Q: The target is a CdiI immunity protein domain-containing protein: MGFEGAVWRLMRQEELLGEIVIDEADFPWLNGRFVPTPTFSEVKPWFDASLALMEAEEYEQFDHAYERIADTLSLVAPSGPVAEFLLHISDDRAWFRWSDEPFGDG
The starting nanobody is: DVQLVESGGGLVQPGGSLRLSCVASGFTIEYGAMGWVRQAPGKGLEWVSEIFGNRLITYADSVKGRFAISRDNAKNTLYLQMNRLKPEDTAVYYCARGEPLTPTILYAGQGTQVTVSS

Computed backbone of the complex, before any changes:
């Protein structure tokens, strides 16, 4: 509870790439308006590629393509960085799932 | 074609444990969204836990720390370990395949009843 109106931040180390203003929660998803900085253009192709793979139902290829986002960027909740996230960005919208726990091997 | 078969439900006292299993056929569970959804008496469906590919596991706040989702990809089988069960966990539990970009359920099994009562 209390997710709506929260501002989450997409970061590359200490550099802000954009903000997500949460306007809908529908577990396990959060949705919001994406407000990029000019620097976001450097990583936008990564998000475009990963989303296209997901839409094409190429899940294994998505998992591999998403590695760059997961390894390079961080998603920061108002309470701090999360451990794992699956973030999609298209136009002025962002929607994601997240966890405070690192992914465990199955 | 696509089939999800749950098992492992039953009657248990508060504080007890159960382990649910779900055997999937017609698709591989390793990639995409798989999880557990439950329906308590008189309530709607709610996602309990989801595992997405090799990337992410989520839990509803009400079960965090008590339930653990896992899978055996070689057996195409999903599990839910439920510990420290409470009466409010009483529900039919369904194994579910989710849409990749929305919370919509694509497929679900017949369900297995979990009853927690003293």
């Amino acid at each position: 509870m209390g997710f709506e109106g929260a501002v989450w931040r997409l970061m590359r180390q200490e550099e802000l790439l954009g903000e997500i203003v949460i306007d809908e929660a529908d577990f396990p998803w959060l949705n919001g308006r994406f407000v990029p900085t000019p620097t976001f253009s450097e990583v936008k192709p990564w998000f475009d590629a990963s989303l296209a793979l997901m839409e094409a139902e190429e899940y294994e290829q998505f998992d591999h393509a998403y590695e760059r986002i997961a390894d390079t960027l961080s998603l920061v909740a108002p309470s701090g960085p999360v451990a794992e996230f699956l973030l999609h960005i298209s136009d002025d919208r962002a929607w994601f799932r997240w966890s405070d726990e690192p992914f465990g091997d199955g | 074609d696509v089939q999800l078969v749950e098992s492992g439900g039953g009657l248990v006292q508060p504080g007890g444990s159960l382990r649910l299993s779900c055997v999937a056929s017609g698709f591989t569970i390793e990639y995409g969204a798989m999880g557990w959804v439950r329906q308590a008496p008189g309530k709607g469906l709610e996602w309990v836990s989801e595992i997405f590919g090799n990337r992410l596991i989520t839990y509803a706040d009400s079960v965090k720390g008590r339930f653990a989702i896992s899978r055996d990809n070689a057996k195409n089988t999903l599990y839910l370990q439920m510990n420290r069960l409470k009466p409010e966990d009483t529900a039919v539990y369904y194994c579910a395949r989710g849409e990749p970009l929305t919370p919509t359920i694509l497929y679900a099994g017949q369900g297995t009843q979990v009853t927690v009562s003293s």
How does it sit?

A: Its CDR2 region lies across target L86, R97 and F103, with binder E50 salt-bridged to that arginine. CDR3 reaches target W29, M54 and H88, while framework W47 covers target F27 and P28. Numbering is sequential along each chain. All structures and binding outcomes here are predicted, not measured.

Q: In and just beyond CDR2, R55 salt-bridges target D63, T58 meets target F27 and P28, and Y59 grazes target F27. Is R55I/T58L/Y59F predicted to outperform the start?

A: Yes, and it becomes the incumbent. I55 trades the salt bridge for packing that now includes target F62, L58 adds target R97, and F59 stays peripheral. Better nonpolar coverage may explain the gain, though no mutation is isolated.

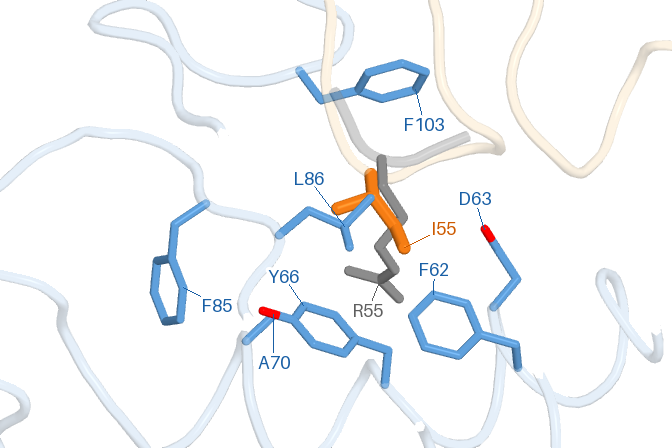
R55I beside target F62, D63, Y66 and L86, with the old side chain gray, the new orange and target residues blue. Throughout, dashed lines are the polar contacts of just the one model drawn; a bond that most other predictions lack is treated as absent in the text.

Q: Binder L58 touches target F27, P28 and R97; CDR3's L101 touches target L51, M54 and H88. How does L58F/L101V change predicted binding?

A: It erodes it. F58 loses target R97, and V101 meets only target W29, giving up a backbone hydrogen bond to target W95. Valine may be too short for leucine's pocket.

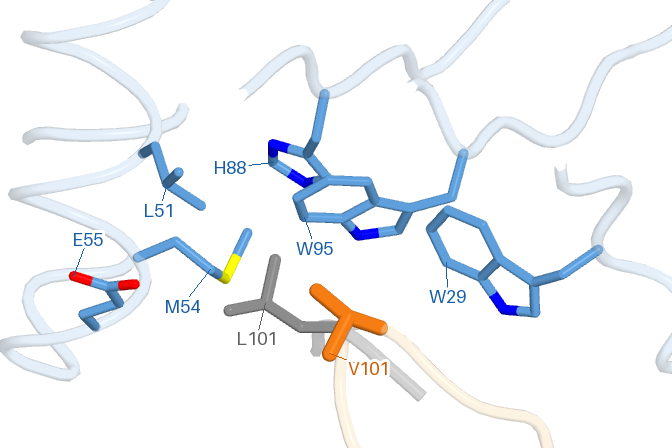
L101V among target W29, L51, M54 and H88.

Q: Binder E50 pairs with target R97. Should E50R be considered a downgrade?

A: Yes, a large predicted one. No reliable pose emerges, plausibly because two positive charges now face each other.

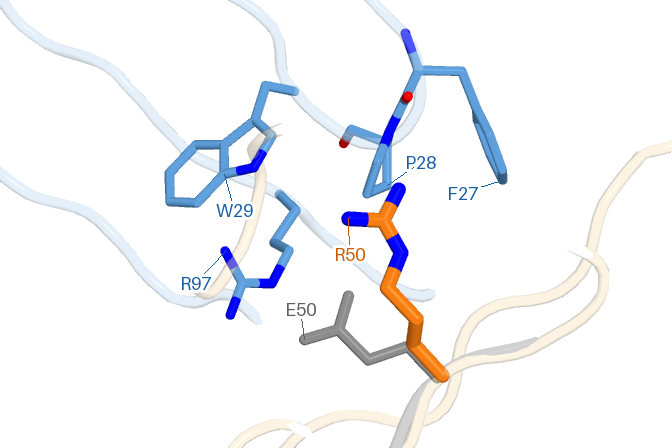
E50R, laid onto the earlier design's pose, near target P28 and R97.

Q: Binder I55 rests against target F62 and Y66, L58 against target F27 and P28, and CDR3's P103 against target W29. Does I55R/L58T/P103G outperform the incumbent?

A: No, it is predicted to underperform badly. R55 regains its salt bridge to target D63 but leaves both aromatic rings, while T58 and G103 hardly reach the target. The charge pair apparently cannot repay the lost packing.

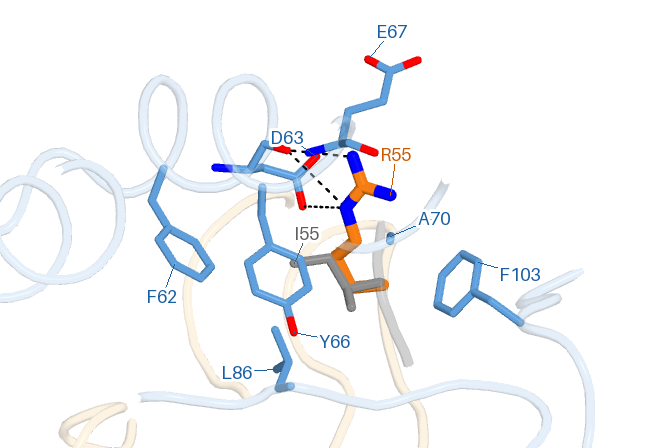
I55R near target F62, D63, Y66 and E67.

Q: CDR2's N54 touches target F103 and hydrogen-bonds through its backbone to target D63. Briefly, what does N54R do?

A: It leaves predicted binding as is, so N54 stays. Arginine keeps both contacts, which fits a bond that needs no particular side chain.

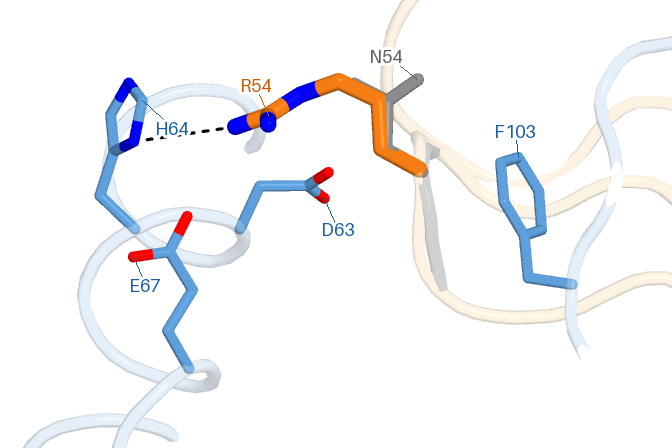
N54R near target D63 and F103.

Q: In CDR3, T102 grazes target W29 and L106 has no lasting contact. Is T102N/L106K a downgrade?

A: No, a predicted upgrade, and both mutations carry forward. N102 remains marginal, K106 salt-bridges target E57, and L101 adds target E55. The new charge pair is a plausible cause, but is not tested alone.

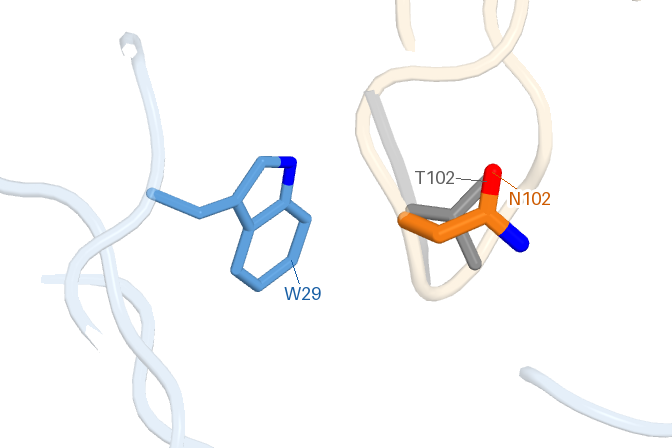
T102N beside target W29.

Q: CDR1's Y31 lies on target Y59, E60 and D63, and binder L101 nestles by target L51 and M54. Is it correct that Y31D/L101R beats the incumbent?

A: No, its predicted binding is far worse, with no dependable pose. Aspartate near two acids and arginine in a largely nonpolar pocket could each be responsible.

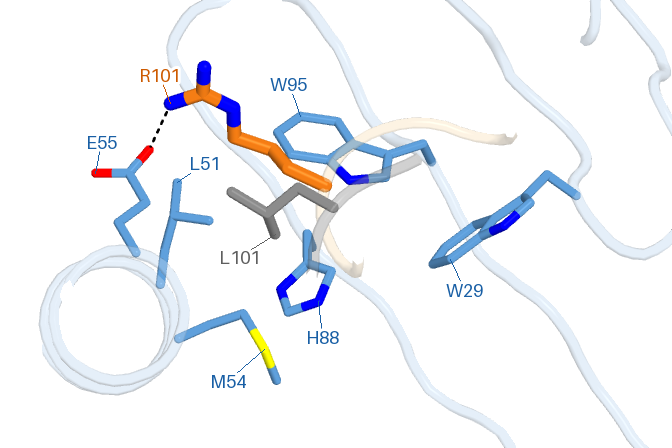
L101R among target L51, M54, H88 and W95.

Q: Binder A33 skims target R97, E50 pairs with it, and G53 skims target D63 and F103. How does A33G/E50L/G53T affect binding?

A: It weakens predicted binding. G33 has no stable contact, L50 exchanges the salt bridge for target P28, and T53 presses on target D63, which loses its hydrogen bond to binder N54. Those polar losses probably outweigh the added packing.

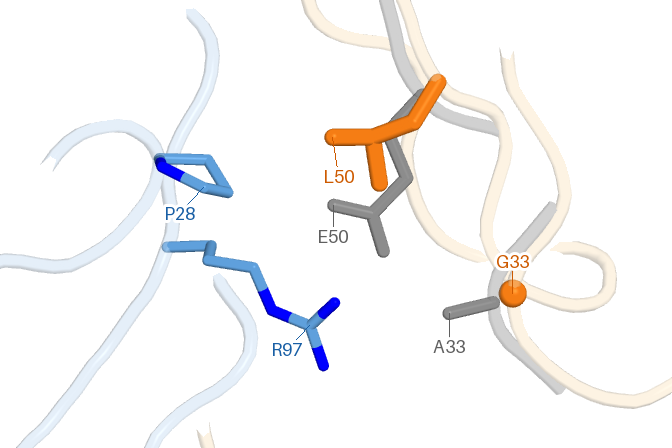
E50L and A33G near target P28 and R97.

Q: Binder L58 covers target F27, P28 and R97. Does L58G count as a downgrade?

A: Yes, a predicted downgrade. Glycine holds none of those contacts, suggesting that leucine's nonpolar bulk matters on this patch.

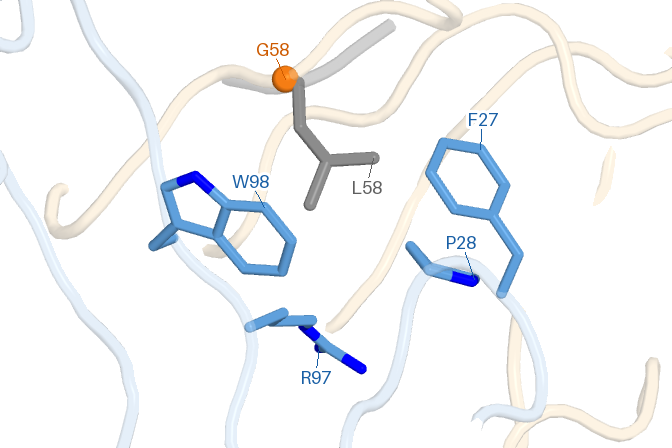
L58G beside target F27, P28 and R97.

Q: Binder G53 only brushes target D63 and F103. Does G53H outperform the incumbent?

A: No, it falls far behind in the predictions. Histidine contacts target D63 and hydrogen-bonds to the backbone of target Y59, but binder Y31, N54 and I55 each lose a contact with that aspartate. Bulk here seems to displace its neighbours.

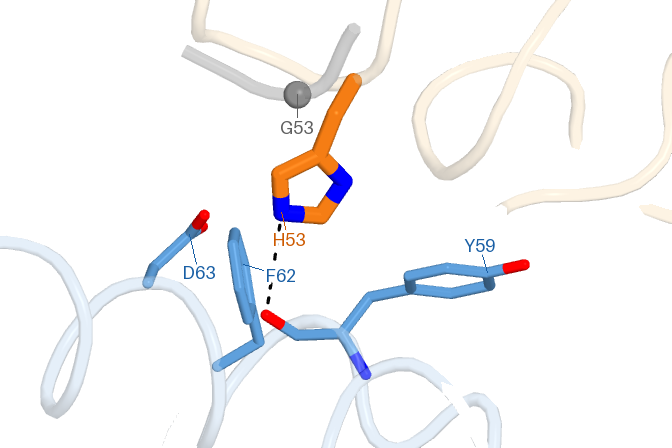
G53H near target Y59, F62 and D63.

Q: Binder N54 still has its backbone bond to target D63 and touches target F103. How does N54Y change binding?

A: It boosts predicted binding and joins the incumbent. Tyrosine keeps both contacts and also lies against target D63, so its ring probably adds surface without disturbing the backbone.

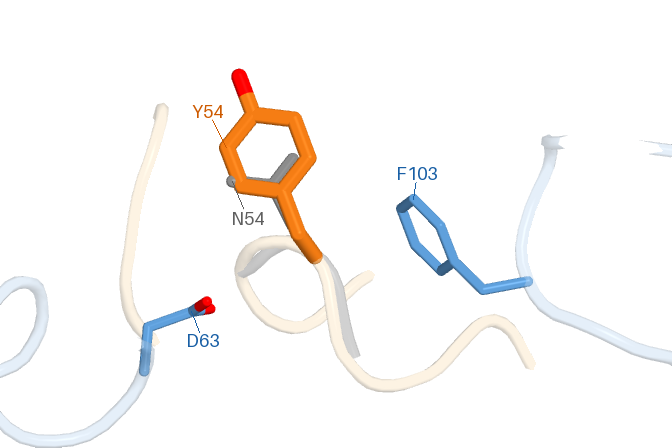
N54Y beside target D63 and F103.

Q: Binder Y54 meets target D63 and F103, I55 meets target F62 and Y66, and K106 pairs with target E57. Is Y54N/I55R/K106R a step down?

A: Yes, a steep predicted one. R106 keeps the pairing and R55 bridges to target D63, but R55 misses target F62, and binder N54 and I57 lack their backbone bonds. The damage likely lies in CDR2.

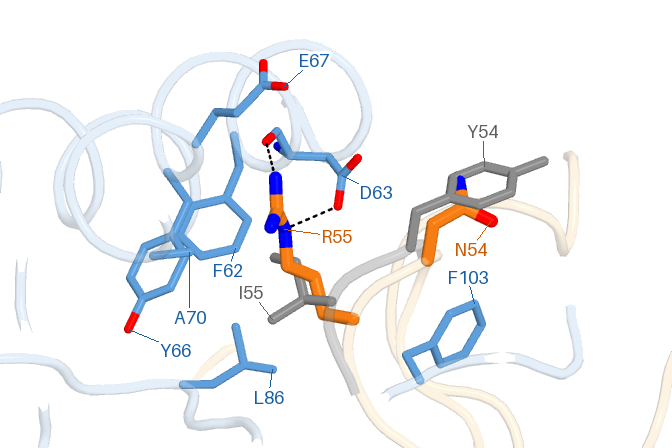
I55R and Y54N near target F62, D63, Y66 and F103.

Q: Binder G53 brushes target D63, L56 touches target L86 and W98, and I57's backbone bonds to target S99. Does G53R/L56I/I57T surpass the incumbent?

A: No, it is predicted to do far worse and cannot be placed with confidence. Crowding at binder position 53 would echo G53H, though the other mutations may contribute.

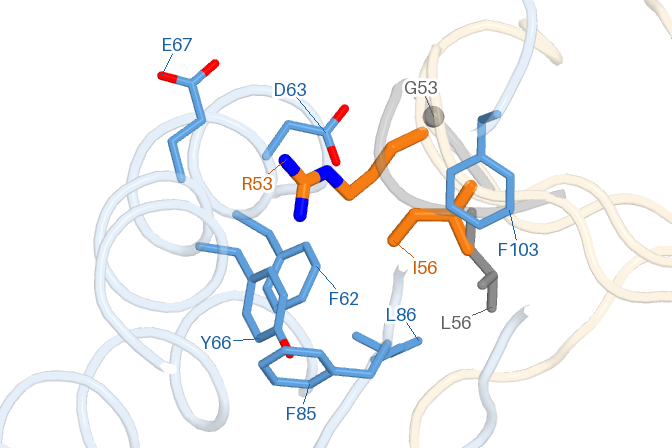
L56I and G53R near target D63, L86 and F103.

Q: Binder F52 sits against target M54, F62 and L86, G53 skims target D63, and L101 contacts target L51 and H88. What does F52M/G53L/L101F do to binding?

A: It sharply erodes predicted binding, leaving no trustworthy pose to inspect. All three replacements are nonpolar, so shape presumably matters as well as hydrophobicity.

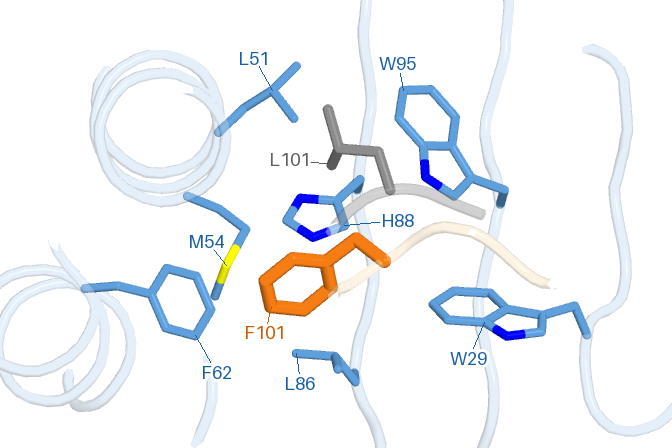
L101F among target L51, M54, H88 and W95.

Q: Binder E50 pairs with target R97, while G53 grazes and Y54 covers target D63 and F103. Is E50D/G53R/Y54I a downgrade?

A: Yes, a severe predicted one, without a settled pose. A shorter acid, a crowded turn and a missing ring are all possible causes.

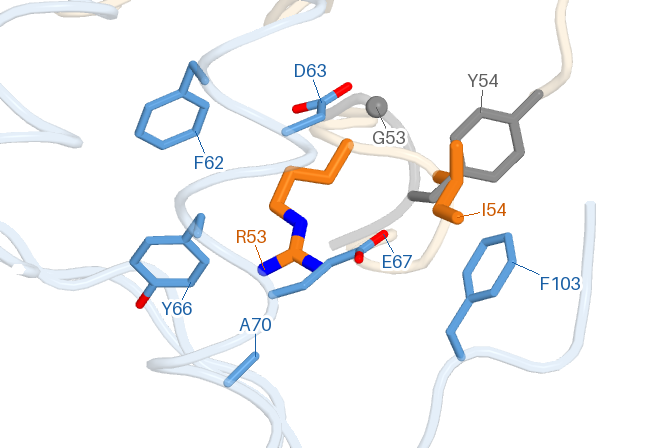
G53R and Y54I near target D63, Y66 and F103.

Q: Binder Y54 and I55 together cover target F62, D63, Y66, L86 and F103. Does Y54N/I55R outperform the incumbent?

A: No, it is predicted to underperform greatly, even with K106 intact. R55 again bridges to target D63 and misses target F62, while the backbone bonds from binder positions 54 and 57 disappear. The pair seems to unseat CDR2.

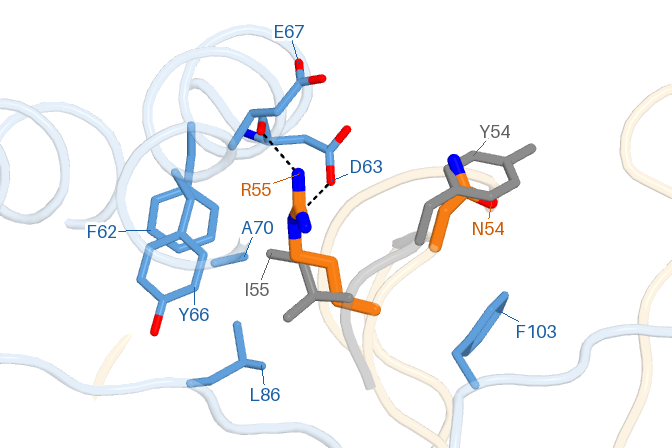
I55R and Y54N beside target F62, D63, L86 and F103.

Q: Binder F52 is tucked against target M54, F62 and L86. How does F52Y change binding?

A: It lowers predicted binding. Tyrosine keeps the same partners, so its contacts do not explain the drop, although binder L101 loses target E55. A hydroxyl may be costly in such nonpolar surroundings.

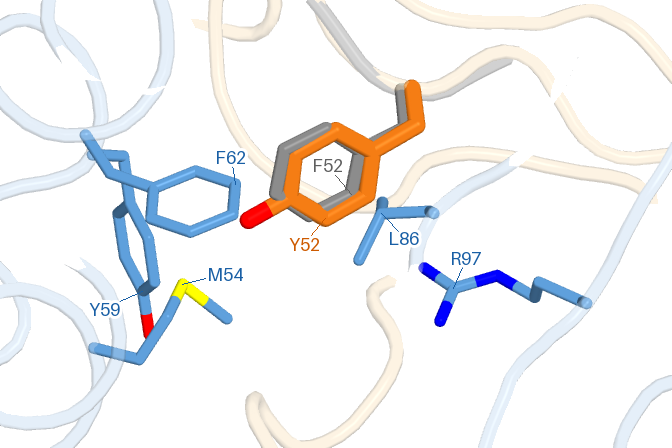
F52Y among target M54, F62 and L86.

Q: Which design is best overall?

A: The one carrying N54Y/R55I/T58L/Y59F/T102N/L106K, with a confidently modelled interface and far better predicted binding than the start: DVQLVESGGGLVQPGGSLRLSCVASGFTIEYGAMGWVRQAPGKGLEWVSEIFGYILILFADSVKGRFAISRDNAKNTLYLQMNRLKPEDTAVYYCARGEPLNPTIKYAGQGTQVTVSS

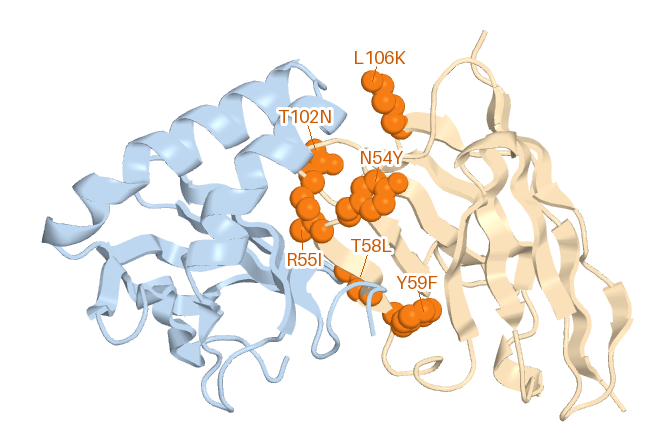
The final complex, with the target pale blue, the binder pale orange and side chains that differ from the start as orange spheres.

Q: What does this target want from a binder?

A: The predictions favor well-fitted nonpolar side chains: binder F52 and I55 against target F62 and L86, L58 over target F27 and P28, and L101 by target L51, M54 and H88. They also favor an aromatic ring at binder position 54, glutamate at 50 facing target R97, and probably a positive charge at 106 facing target E57.

They favor keeping glycine at binder position 53 and preserving the backbone bonds to target D63, W95 and S99. They disfavor reversing the binder's charge at 50, adding a hydroxyl at 52 or stripping the side chain at 58. Every variant that replaces L101 or restores R55 also fares worse, though always alongside other mutations.